The starting design was an 89-residue helical minibinder directed against ClpS, the bacterial adaptor of the ATP-dependent Clp protease.

Target sequence: MPEAPDVQKIERPTESPSRETEESLDEPWHVILYNDEIHTFDEVIGQLIKATGCSRGRAEDLAWTVHTKGKAEVFSGTFEECLRVEGVLAEIGLVTEIRG

Starting binder sequence: DEDIEEVIRGLRSLIRALSKSKSKMDKRIVKYLKMLLKIFRAFVRTRSERIGNIMILLIEVLILGARDDPEVQRELRRIKRLIKRVIAR

Predicted complex (target, then binder):
């Protein structure tokens, strides 16, 4: 049987009626990229472009921020978009985290 | 259903084992395992195609994130196969 009805349809129901669970996935979710000592700037820049479709200039700025600040938010969107971005970044072993 | 119970048991066992670690990597894996468990329970209740697709994305991210731990990777691949059987029903 489906879960509880939508009568509460309030943000903090816990168990997540189906509708609220899917709404919590829409946004805001964020992908954080962490610095490492393994990858070159060019590798990070290339993978950021591949994962997010951003311009090279933005990818360079992000890679610099990761290098100088230890981490950067590199993408925001729905949960599934963030997972896809993380998957592409992980293909070369970059370390990331989703935050919502 | 035996597959559903085995997915839950496998995820809880990994969470328990990795929660003992102070490693940042293992803490991140535990965070994602807890997310997967919550989302798997929602899938069982709703059979939402969107949630099913998210489960596959999430466990694939987990498998890549565990690249330095073959034992954890092997268990995650086993759980992924079970999840796919649950989705296929």
């Amino acid at each position: 049987m489906p879960e509880a009805p939508d009568v509460q349809k309030i943000e903090r129901p816990t168990e997540s009626p189906s509708r609220e669970t899917e709404e919590s996935l829409d946004e805001p979710w964020h992908v954080i990229l962490y610095n490492d000592e393994i990858h070159t700037f060019d590798e990070v820049i290339g993978q950021l472009i591949k994962a997010t479709g951003c311009s090279r200039g933005r990818a360079e700025d992000l890679a610099w921020t990761v290098h100088t600040k230890g981490k950067a938010e590199v993408f925001s969107g729905t949960f599934e978009e963030c997972l896809r971005v993380e998957g592409v970044l992980a293909e070369i072993g970059l370390v990331t985290e989703i935050r919502g | 259903d035996e597959d559903i119970e085995e997915v839950i048991r496998g995820l809880r066992s990994l969470i328990r084992a990795l929660s003992k670690s102070k490693s940042k990597m293992d803490k991140r894996i535990v965070k994602y395992l807890k997310m997967l468990l919550k989302i798997f329970r929602a899938f069982v209740r709703t059979r939402s195609e969107r949630i099913g697709n998210i489960m596959i994305l999430l466990i694939e991210v987990l498998i890549l994130g565990a690249r330095d731990d073959p034992e954890v990777q092997r268990e995650l691949r086993r759980i992924k196969r079970l999840i796919k059987r649950v989705i296929a029903r």

The binder lay with its second and third helices against the target. Its aliphatic side chains covered a hydrophobic patch around ClpS Phe79 and Leu83, while polar and basic ones met the target's surrounding acidic residues, Glu22, Asp26, Glu80, Glu86 and Glu97. All structures and outcomes described here are computed views of the interface, not laboratory measurements. Each variant was made from the parent sequence, meaning the best design up to that point, and substitutions always refer to the binder.

The first variant was R28V/I54L/L58V. Arg28 had hydrogen-bonded to the backbone of target Thr96 and rested on Glu97; Ile54 had touched target Leu25, Phe79 and Glu80, and Leu58 target Leu83. Predicted binding was much weaker. The binder could not be placed reliably, so the lost hydrogen bond and the reshaped hydrophobic face both remained possible causes.

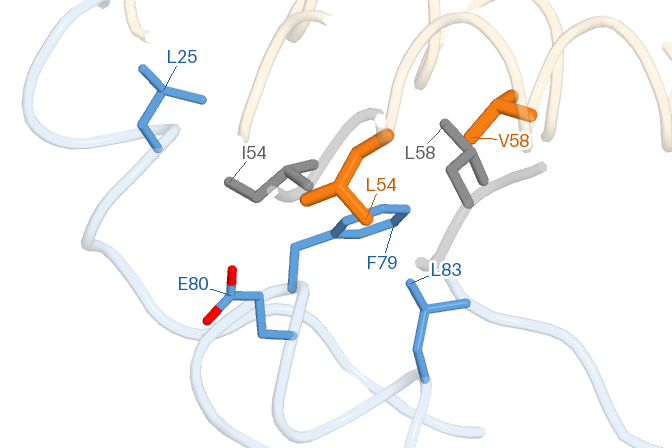
I54L and L58V beside target Leu25, Phe79, Glu80 and Leu83, with old side chains in gray, new ones in orange and target residues in blue. In every panel, a dashed line is a polar contact in that particular model; the text counts only contacts that most of the models share.

In K31S/I39V/L58M, the original Lys31 had formed a salt bridge with target Glu97 and a hydrogen bond to the Ile98 backbone, while Ile39 and Leu58 had met target Phe79 and Leu83, respectively. The modelled interface deteriorated sharply. Met58 reached both hydrophobic residues, but Ser31 and Val39 held no lasting contacts and the binder shifted. The shorter side chains probably could not span the gap.

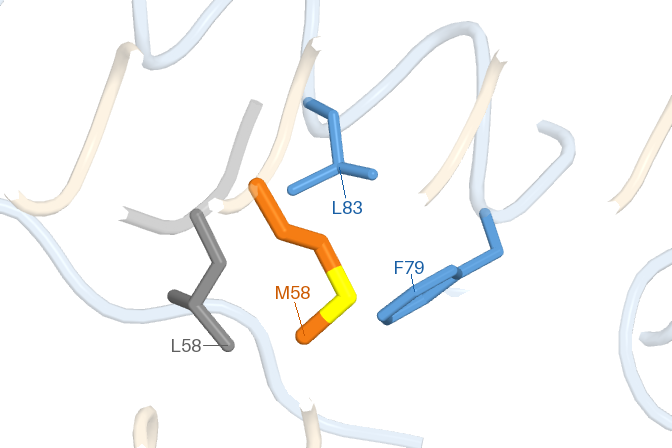
L58M with target Phe79 and Leu83.

Y32H replaced a second-helix tyrosine that lay against target Glu86 and hydrogen-bonded to it and to the Ile98 backbone. Predicted binding was essentially unchanged, and the substitution was not kept. His32 retained only the bond to Glu86, but binder Met25 and Arg28 gained contact with target Val95, perhaps in compensation.

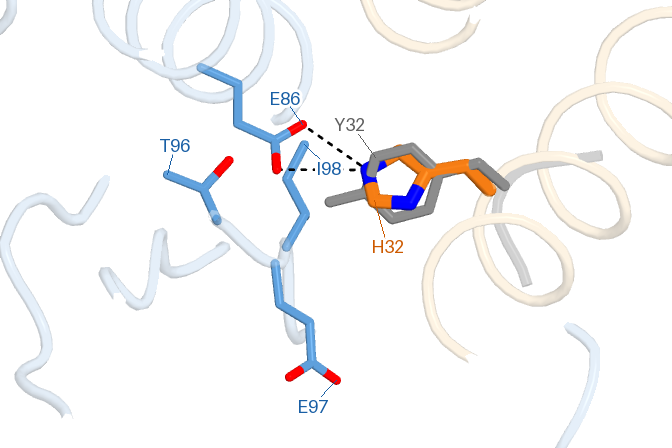
Y32H with target Glu86, Thr96, Glu97 and Ile98.

D68G removed a loop aspartate that had no persistent partner on ClpS. The modelled interface neither improved nor deteriorated appreciably, and the parent sequence stood. Gly68 was equally unengaged, as suited a position outside the interface.

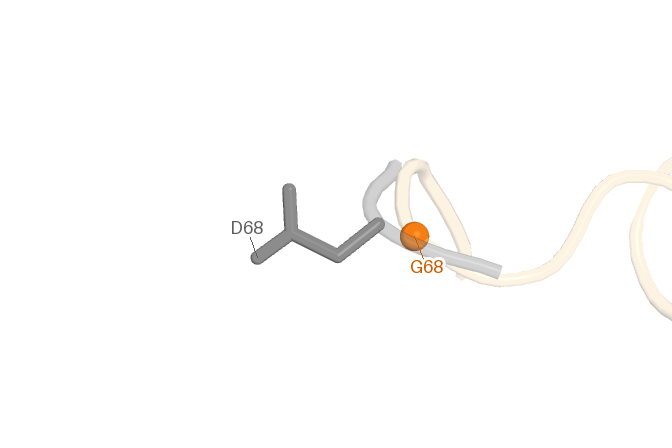
D68G, with no target residue near enough to be drawn.

I39W/I51M/L58Q altered residues that had touched target Phe79, Glu22 and Leu83, respectively. It was expected to reduce affinity greatly. Yet Trp39 spread across target Glu20, Thr21, Leu25 and Phe79, Met51 met Thr21 and Glu22, and Gln58 stayed on Leu83. The contacts alone did not explain the loss; a polar amide in the hydrophobic patch or crowding by the indole may have contributed.

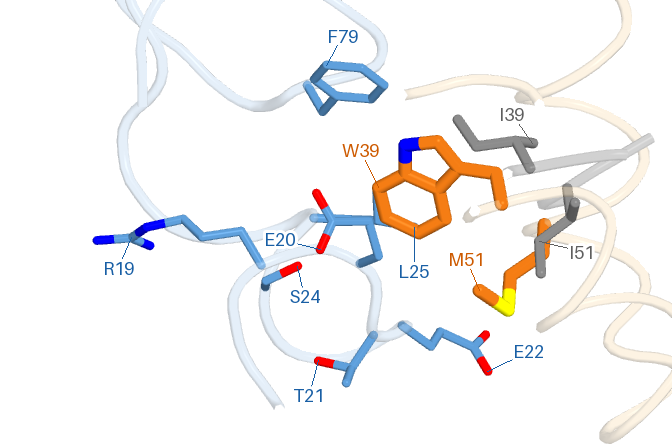
I39W and I51M among target Glu20, Thr21, Glu22, Leu25 and Phe79.

R50N changed an arginine near the start of the third helix. It had made salt bridges to target Asp26 and Glu80, bonded to the Glu22 backbone and leaned on Leu25. This single substitution was predicted to impair binding severely. Asn50 only grazed Glu80, and binder Ile54 lost contact with Leu25. A short, neutral amide apparently could not replace a long, cationic side chain that linked acidic groups on two target helices.

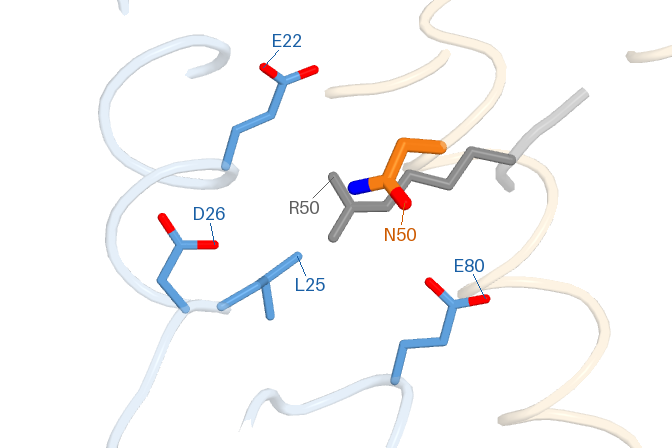
R50N with target Glu22, Leu25, Asp26 and Glu80.

In I4V/R45A/I51L, Ile4 of the first helix had made no sustained contact, Arg45 had bonded to the backbone of target Glu15, and Ile51 had rested on target Glu22. The modelled interface improved, and this variant became the parent sequence. Ala45 just brushed target Ser18 and Leu51 remained on Glu22. Binder Lys38 and Ala42 now met target Thr21, although some packing against target Leu25 and Glu80 was lost. Removing the bulky arginine may have let the second helix settle closer, but no substitution was tested separately.

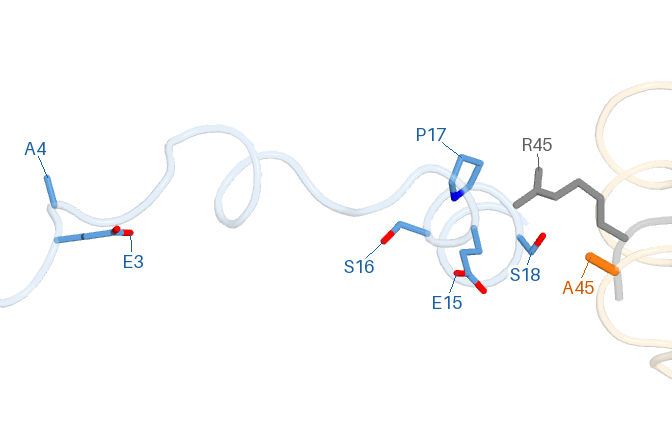
R45A near target Glu15, Ser16, Pro17 and Ser18.

K31R/R89Q exchanged the lysine that engaged target Glu97 and the Ile98 backbone, along with the unengaged terminal arginine. Expected affinity stayed about level, and neither substitution was retained. Arg31 preserved the salt bridge but lacked the backbone bond and approached the like charge of target Arg99, so the larger cation seemingly offered no net advantage. Gln89 found no partner.

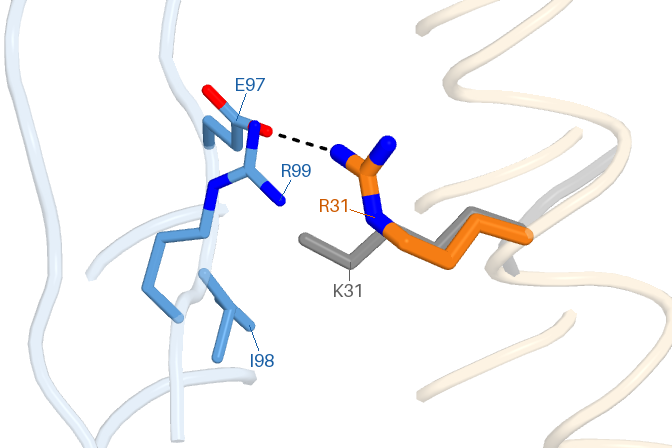
K31R with target Glu97, Ile98 and Arg99.

L51A/L57Q replaced two third-helix leucines, the first lying on target Glu22 and the second on target Leu83 and Arg84. Predicted binding was far weaker, and no dependable arrangement of the complex emerged. Both substitutions removed nonpolar surface, a plausible cause that could not be assigned to either alone.

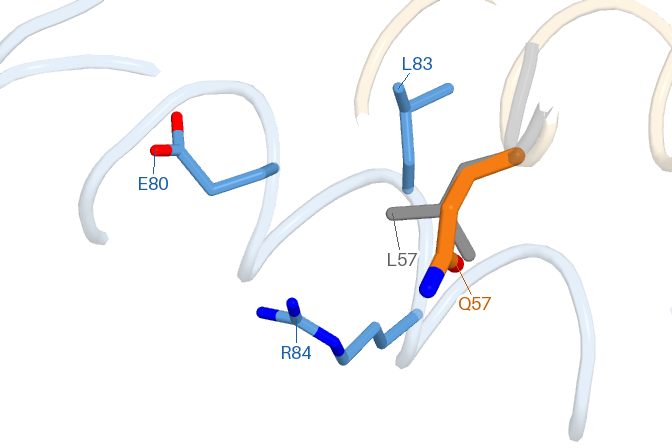
L57Q laid onto the parent's pose, with target Glu80, Leu83 and Arg84.

A45R/S48H/L64W involved both ends of the interface. Ala45 had skimmed target Ser18, the loop residue Ser48 had hydrogen-bonded to target Glu22, and Leu64 had touched target Ala90. The combination was predicted to impair binding. Each new side chain nevertheless made a hydrogen bond: Arg45 to Ser18, His48 to Glu22 and Trp64 to the Ala90 backbone. These contacts left the decline unexplained, though all three substitutions added bulk.

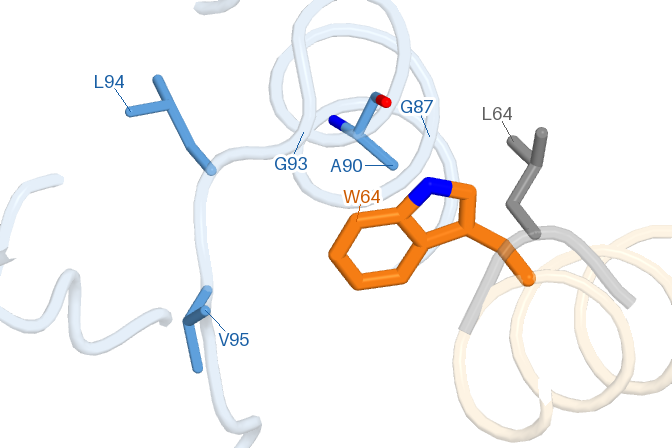
L64W with target Gly87, Ala90, Gly93, Leu94 and Val95.

Y32W/R50N/I54K affected the tyrosine on target Glu86 and Ile98, the arginine linking target Glu22, Asp26 and Glu80, and the isoleucine on target Phe79 and Glu80. The modelled interface deteriorated greatly, leaving the binder's position uncertain. R50N had already been damaging alone and might have sufficed, while a lysine charge beside Phe79 could have added a desolvation cost. The effect of Trp32 could not be separated.

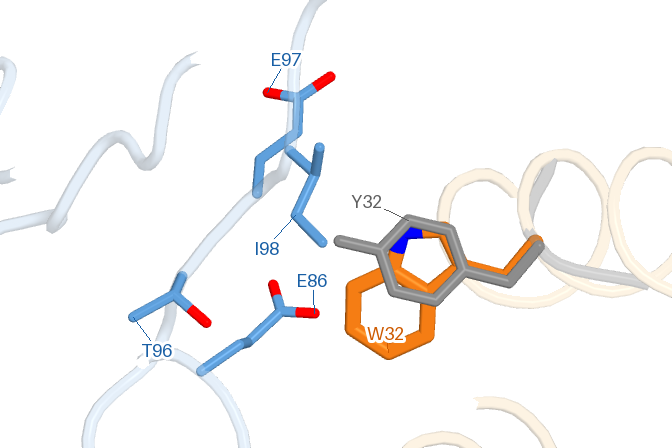
Y32W laid onto the parent's pose, with target Glu86, Thr96, Glu97 and Ile98.

Before the substitutions M35L/L51N/R67Y, Met35 had lain against target Trp29 and Phe79, Leu51 had touched target Glu22, and the loop residue Arg67 had bonded to the backbone of target Ala90. The variant was expected to reduce affinity markedly. Its docking was too uncertain to define new contacts. As with L51A, a loss of hydrophobic bulk at position 51 was suspect, but again it had not come alone.

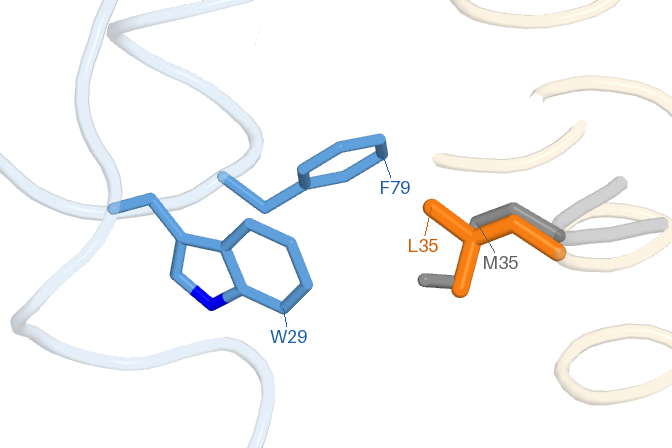
M35L with target Trp29 and Phe79.

M25Q/Y32H changed a second-helix methionine without a stable target contact, together with the tyrosine on target Glu86 and Ile98. Predicted binding was stronger, and both substitutions entered the parent sequence. Gln25 remained unengaged, while His32 bonded to Glu86 and touched both Glu86 and Ile98, without the backbone bond. Binder Arg28 gave up its polar links to target Glu86 and Thr96 and met Val95. Because Y32H alone had been neutral in the starting design, the gain may have depended on Gln25 or on the intervening substitutions; the contacts offered no clear explanation.

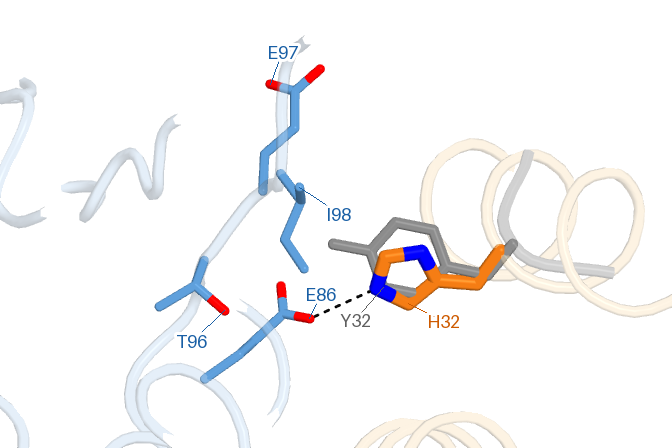
Y32H beside target Glu86, Thr96, Glu97 and Ile98.

I39W/A42N/S48R enlarged three residues: Ile39 on target Phe79, Ala42 on target Ser18 and Thr21, and Ser48, bonded to target Glu22. A large deterioration of the modelled interface followed. Trp39 met target Leu25 instead of Phe79, Asn42 held no regular contact, and Arg48 touched Glu22 without a hydrogen bond. Binder His32 and Met35 also parted from target Ile98 and Trp29, respectively. This closely fitted region probably had little room for larger side chains.

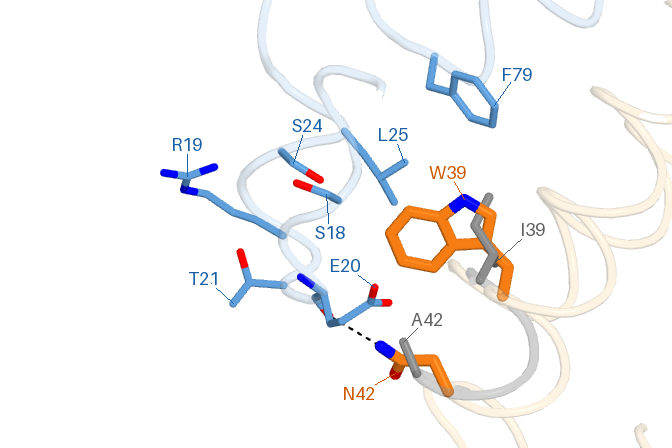
I39W and A42N with target Ser18, Thr21, Leu25 and Phe79.

M35G removed the side chain that lay against target Trp29 and Phe79. Predicted binding was weaker. Gly35 reached neither ring, suggesting that the flexible methionine had supplied useful nonpolar packing, although glycine may also have destabilized the helix.

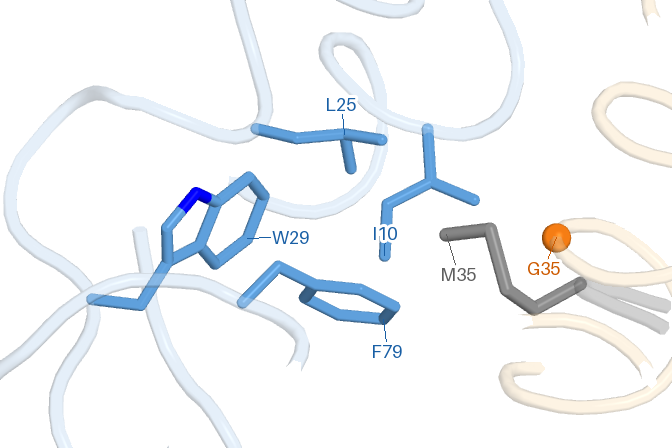
M35G with target Ile10, Leu25, Trp29 and Phe79.

L57M replaced the leucine on target Leu83 and Arg84. It made little difference to expected affinity, and the parent sequence kept leucine. Met57 preserved both contacts and added target Glu80, so the site appeared to accept another nonpolar residue of similar size.

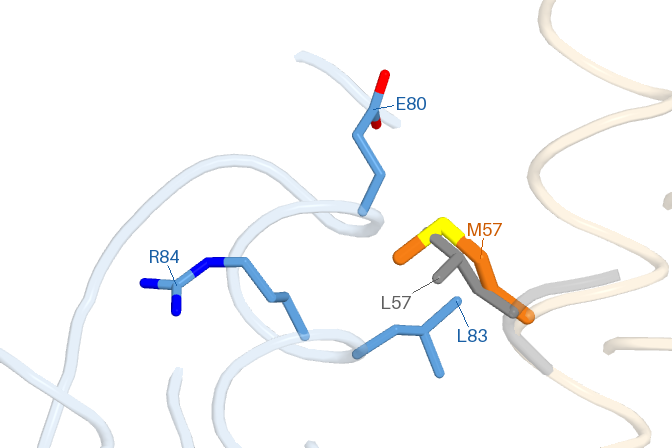
L57M with target Glu80, Leu83 and Arg84.

G65K placed a side chain at a third-helix position that had made no lasting contact with ClpS. The substitution was expected to enhance affinity and was adopted. Lys65 lay along target Glu86, formed a salt bridge with it, and hydrogen-bonded to both the backbone and side chain of target Thr96. Binder Arg28 also gained contact with target Tyr34. The lysine probably succeeded by bringing a complementary charge within reach of these acceptors, and replacing glycine may have steadied the helix too.

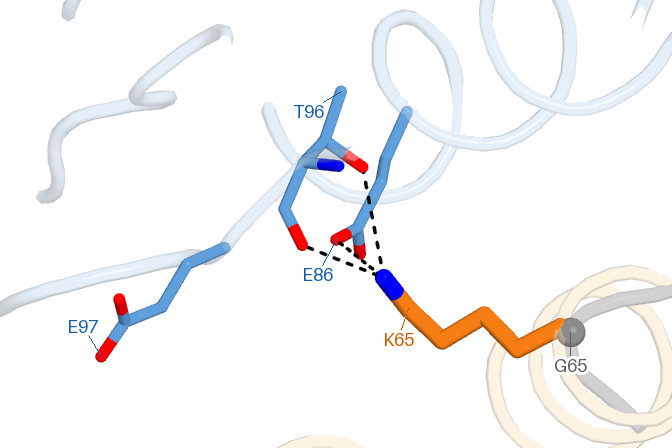
G65K with target Glu86, Thr96 and Glu97.

The best design overall thus carried I4V/M25Q/Y32H/R45A/I51L/G65K. Its interface was modelled with confidence, and its predicted binding was much stronger than that of the starting design.

Final binder sequence: DEDVEEVIRGLRSLIRALSKSKSKQDKRIVKHLKMLLKIFRAFVATRSERLGNIMILLIEVLILKARDDPEVQRELRRIKRLIKRVIAR

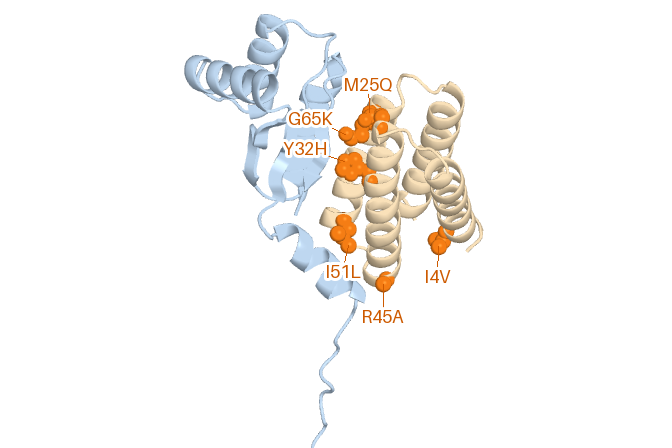
The whole final complex, with the target in pale blue, the binder in pale orange and side chains that differ from the start as orange spheres.

Taken together, the predictions favored a binder with a nonpolar center and long cationic side chains around it. Binder Met35, Ile39, Ile54, Leu57 and Leu58 covered target Leu25, Phe79 and Leu83, with binder Leu51 alongside on target Glu22. Medium-sized hydrophobic residues suited these positions, although only 35 and 57 were varied alone. Among the charges, the clearest evidence supported Arg50 between target Asp26 and Glu80, and Lys65 against target Glu86 and Thr96. Binder position 31 accepted lysine or arginine opposite target Glu97, and position 32 accepted tyrosine or histidine as a hydrogen-bond partner for target Glu86. Small residues at binder positions 42, 45 and 48 appeared to fit best along the target helix bearing Ser18, Thr21 and Glu22.

The predictions disfavored trading Arg50 for a short neutral residue or stripping away the Met35 side chain. On the less certain evidence of combined substitutions, they also disfavored polar or smaller residues in the hydrophobic center, tryptophan at position 39, and added bulk at 42, 45 and 48, even where the larger side chains made new contacts.